# Shaping a minibinder against the repressor NagC

A phenylalanine near the end of a helix marks one edge of this binding site on NagC, the N-acetylglucosamine-6P-responsive transcriptional repressor of Gammaproteobacteria. A 71-residue minibinder was modelled against the site and edited step by step. All structures and binding changes described here came from computer prediction, with nothing measured at the bench.

Target sequence: MTARSKTICKAANKGDALACEVIEYVGRHLGKTIAIAINLFNPQKIVVAGEIVEAEKVLLPAIEGCINAQALKAFRKNLPVVRSTLDHRSAIGAFALVKRAMLNGTLLQRLLES

Starting binder: SEEELSEEERERLIELLELAAELLEEFPGDIEIYPPGGNGEDDEEAMKVYKAAAERDVREIREEAKAVKKH

The binder's first helix lay along target V22, Y25, V26 and L30. Its strand paired with the target strand around V47, and its second helix covered target T33 and F41. Each step began from the parent sequence, meaning the best design so far.

## The strand and the second helix

Due to I33T, the predicted interaction was undermined, and the starting design was kept. In the binder's strand, I33 had rested against target P43 and I46, whereas the variant could not be placed reliably. Threonine was probably too small and polar for this nonpolar patch.

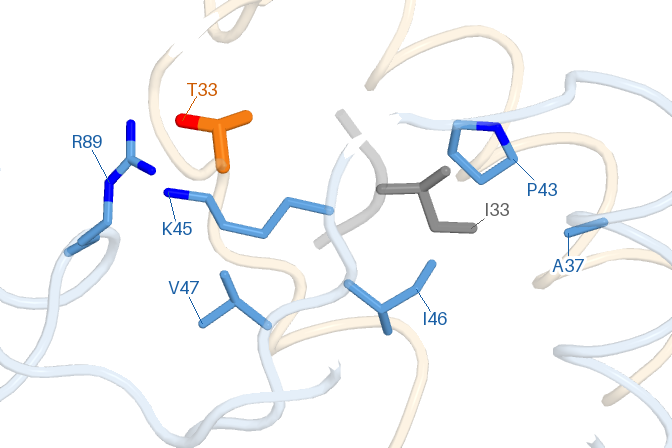
I33T overlaid on the parent's pose, with the old side chain gray, the new one orange and target residues, including P43 and I46, blue. Dashes in these pictures mark polar contacts in a single prediction; some don't hold up in repeat predictions, and the text doesn't count them.

A54V outperformed the parent sequence in the prediction and was carried forward. Alanine in the second helix had only grazed target T33, while valine packed against it, suggesting that the extra methyl groups filled a gap. The gain came despite binder R12 and E22 losing their packing on target L18 and R4.

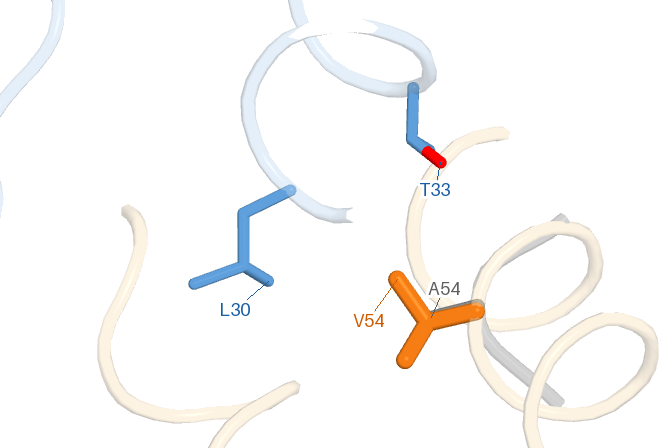
A54V beside target L30 and T33.

The I33D variant showed greatly reduced predicted binding and was discarded. Isoleucine had touched target P43, but aspartate left no dependable model of the complex. Together with the threonine result, this suggested that the strand needed a hydrophobic side chain here.

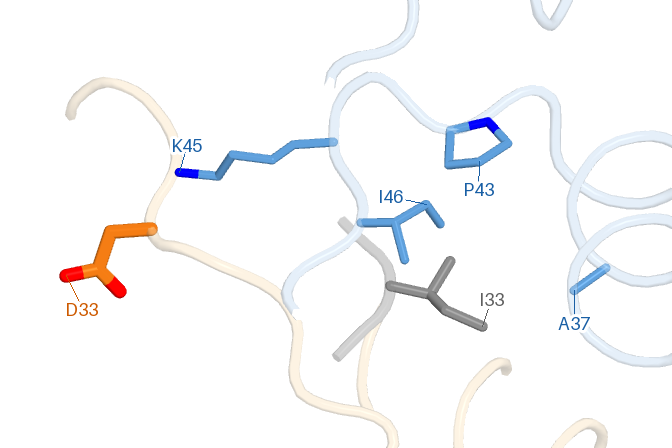
I33D overlaid on the parent's pose near target A37, P43 and I46.

Due to I31T/A46Q/D57M, the modelled interaction was severely weakened, and the set was dropped. Binder I31 in the strand had contacted target I34 and V48. In the second helix, A46 had met target F41, and D57 had hydrogen-bonded to target H29 and T33. The variant had no trustworthy placement. Added polarity at nonpolar contacts or the loss of hydrogen bonding could have hurt, but no replacement was tested alone.

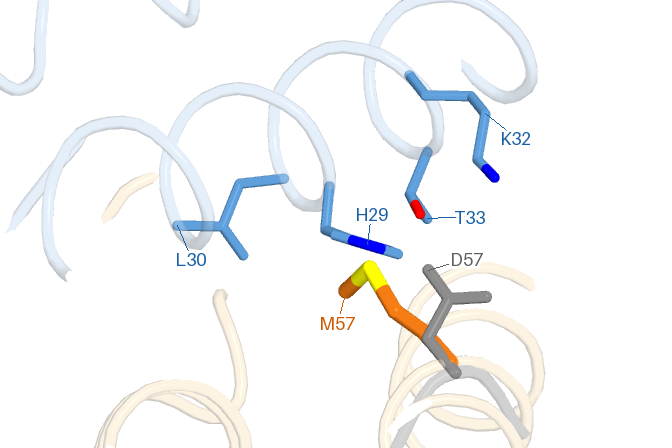
D57M overlaid on the parent's pose near target H29, K32 and T33.

E32D roughly matched the parent sequence in predicted binding and was not adopted. Both residues hydrogen-bonded to target V47 backbone to backbone, which probably explains why shortening this strand side chain mattered little.

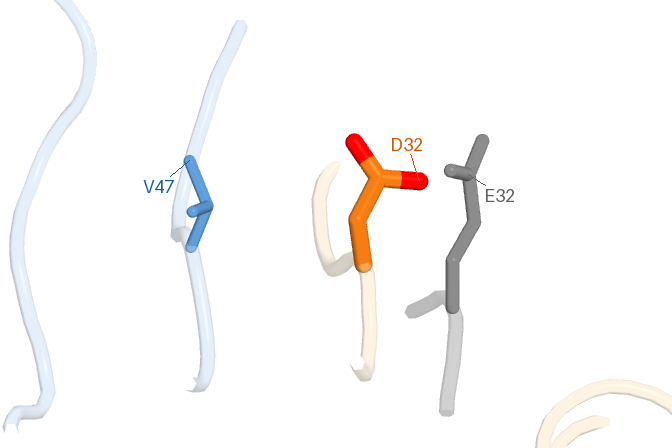
E32D beside target V47.

## The first helix and its neighbours

The A20F variant showed sharply reduced predicted binding and was rejected. Alanine in the first helix had sat against target Y25, and with phenylalanine no reliable pose emerged. The closely packed helices probably left too little room for a ring.

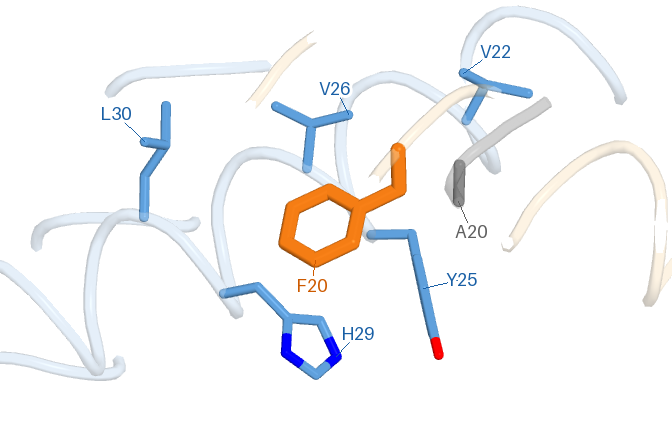
A20F among target V22, Y25, V26 and H29.

Due to L16H/E32S/Y50F, the predicted interaction was reinforced, and all three replacements entered the parent sequence. In the first helix, H16 kept leucine's contacts with target E21, V22 and Y25. In the strand, S32 kept the backbone bond to target V47, and in the second helix, F50 stayed on target T33 and I34.

Elsewhere, binder F27 gained target I23 and L59 and binder P28 gained target L30, while binder L17 and I31 lost their packing on target Y25 and V48. Removing tyrosine's hydroxyl may have suited the largely nonpolar surroundings, but the benefit could not be assigned to any one replacement.

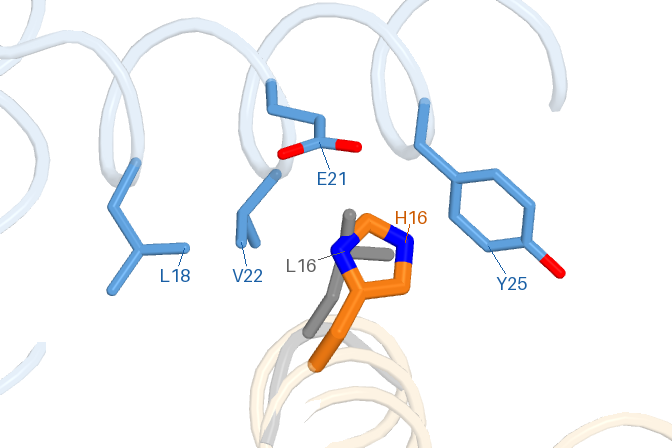
L16H beside target E21, V22 and Y25.

D30Y surpassed the parent sequence in computed binding and was retained. At the end of the first helix, aspartate had contacted target A49, G50 and I52. Tyrosine preserved that packing and the backbone bond to A49. It gave up a hydrogen bond to the backbone of target I52, but lay against target M1 and hydrogen-bonded to its backbone. The longer aromatic side chain plausibly helped by reaching the start of the target chain.

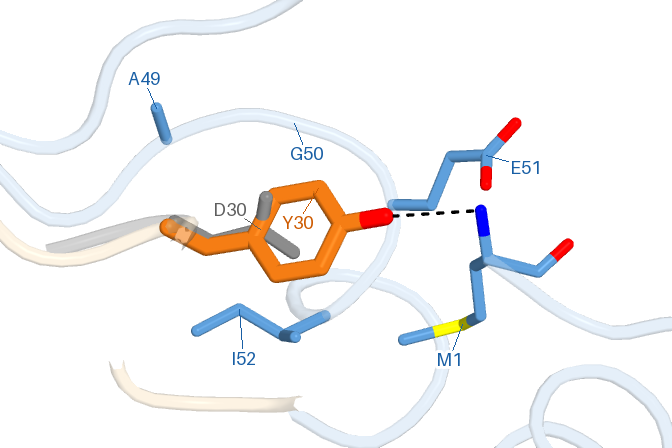
D30Y with target M1, A49, G50 and I52.

The A20S/E45A/I61M variant showed essentially unchanged predicted binding, so the parent sequence stood. Each new residue kept its predecessor's partners: binder S20 met target Y25, while in the second helix A45 met target F41 and M61 met target Y25 and H29.

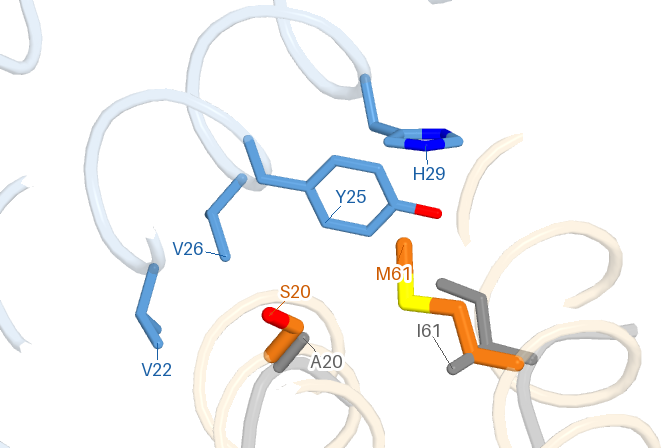
A20S and I61M near target Y25 and H29.

With A20S alone, the modelled interaction was undisturbed, and alanine stayed. Serine sat on target Y25 just as alanine had. Set beside the phenylalanine result, this suggested that small size mattered more here than polarity.

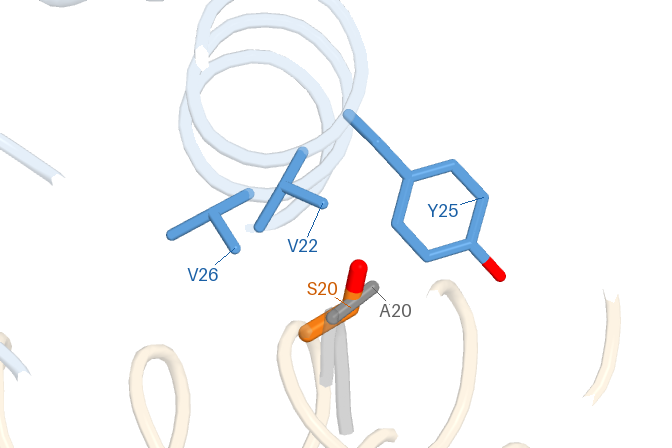
A20S beside target V22, Y25 and V26.

P28A came out about level with the parent sequence in the prediction and was not kept. Proline, late in the first helix, had leaned on target L30, which alanine scarcely reached. That contact appeared dispensable.

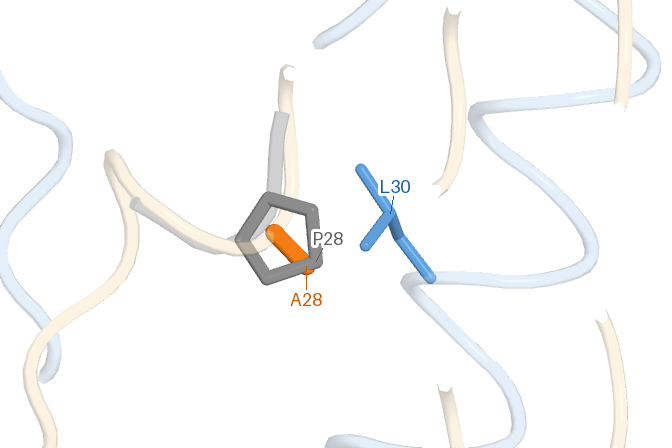
P28A beside target L30.

## Across the helices, strand and loop

The L24Y/P36M/E64D variant showed much weaker predicted binding and was set aside. In the first helix, Y24 kept leucine's packing on target V26, H29 and L30, and added hydrogen bonds to target T33 and the H29 backbone. In the loop, M36 packed on target Q44, which proline had only brushed. In the second helix, D64 lost glutamate's faint contact with target Y25.

Binder A53 also lost target T33, and binder D57 traded target H29 for T33. The bulky tyrosine may have disturbed the second helix, although its effect was not isolated. New hydrogen bonds did not guarantee a better prediction.

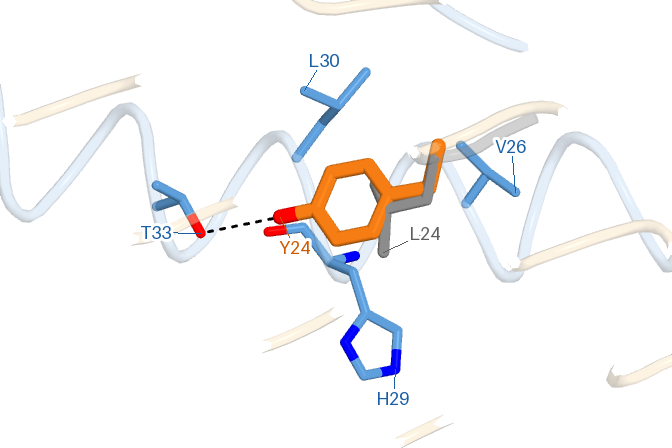
L24Y among target V26, H29, L30 and T33.

Due to L17H/Y30H/I33V, the predicted interaction was badly undermined, and the parent sequence remained. Binder position 17 in the first helix hardly touched target Y25 with either residue. In the strand, V33 kept target P43 and added I46. Binder H30 held on to target A49 and G50 but lost tyrosine's contacts with M1 and I52, while binder F27 lost target M1, C9 and I23. These losses offered a plausible explanation, without singling out one replacement.

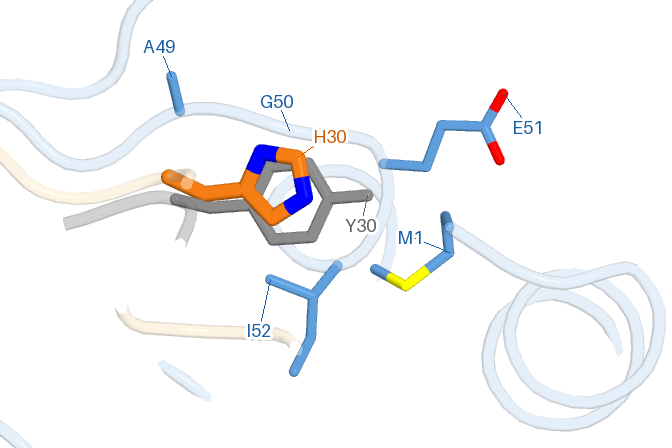
Y30H with target M1, A49, G50 and I52.

## Along the second helix

E45A on its own matched the parent sequence in computed binding and was not taken forward. Alanine touched target F41 as glutamate had, so the contact apparently required neither a long side chain nor a charge.

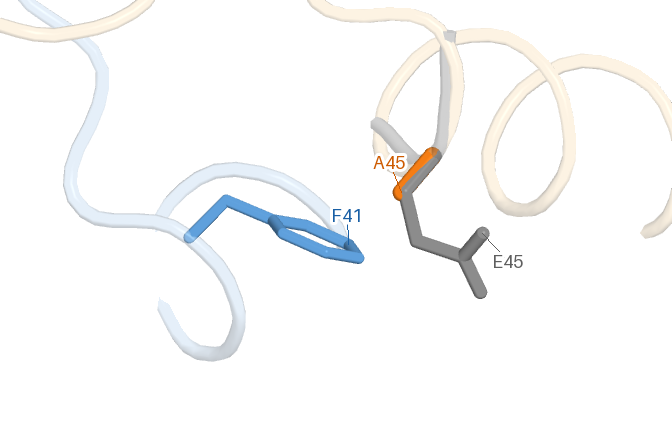
E45A beside target F41, with the old binder overlaid on the new pose.

The I61M variant showed about the same predicted binding, and isoleucine was kept. Both side chains lay against target Y25 and H29, suggesting that either a branched or a flexible hydrophobic residue could cover this surface.

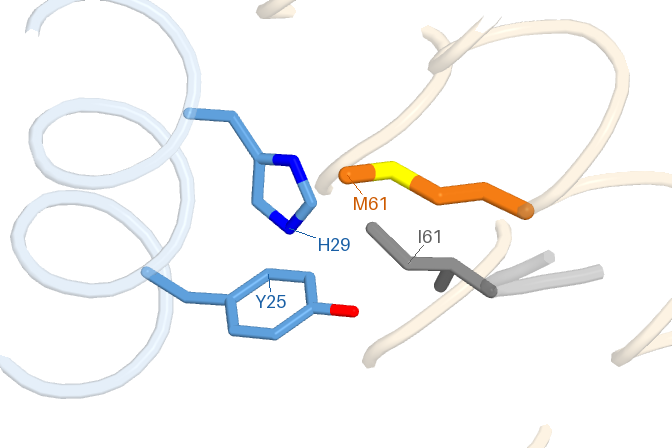
I61M beside target Y25 and H29.

Due to E64Q, the modelled interaction was weakened, and the replacement was dropped. Both residues merely skimmed target Y25, so the local contacts did not explain the result. Farther away, binder F27 again lost target M1, C9 and I23.

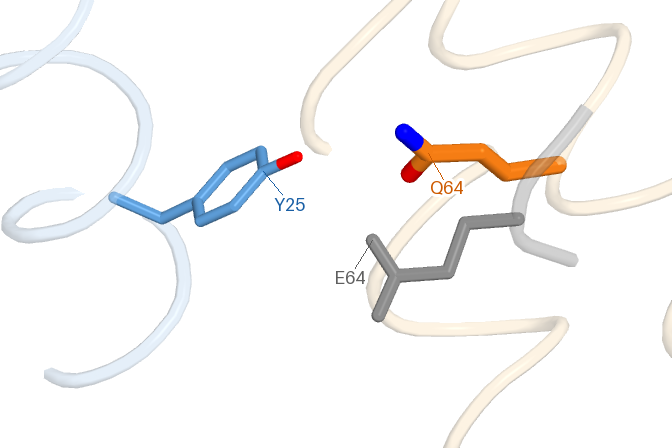
E64Q near target Y25.

## The whole interface

The best design carried L16H/D30Y/E32S/Y50F/A54V. Its predicted binding was far better than that of the start, and its interface was modelled with confidence.

Final binder: SEEELSEEERERLIEHLELAAELLEEFPGYISIYPPGGNGEDDEEAMKVFKAAVERDVREIREEAKAVKKH

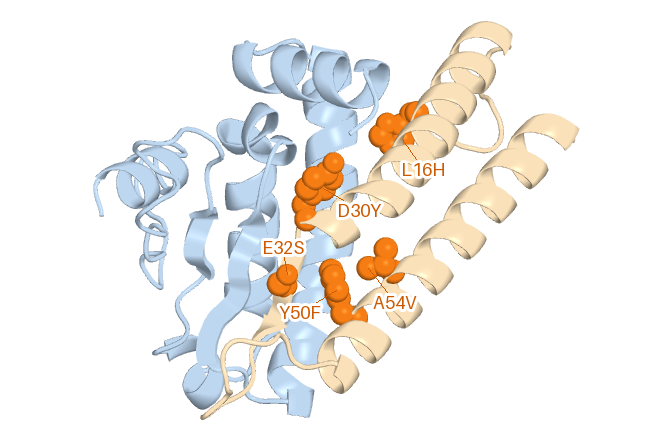
The final complex, with the target pale blue, the binder pale orange and side chains changed from the start as orange spheres.

The predictions favored a hydrophobic core beside a paired strand. Binder L23, L24 and F27 covered the region around target V26 and L30, with F27 also reaching target M1, C9 and I23. Tyrosine at binder position 30 spanned target M1 and I52, and valine at 54 fitted against target T33. Binder F50, favored as part of a set with H16 and S32, covered target T33 and I34. Binder positions 32 and 34 supplied backbone hydrogen bonds, while R12, E22 and D57 formed salt bridges with target E21, R4 and K32.

The models also favored a small residue at binder position 20, a hydrophobic one at 33 and glutamate over glutamine at 64. They tolerated alanine at 28 or 45 and methionine at 61. The clearest things to avoid were a bulky ring at 20 and a polar or charged side chain at 33. The combinations containing I31T, L24Y or Y30H were also strongly disfavored, though the part played by each replacement remained unresolved.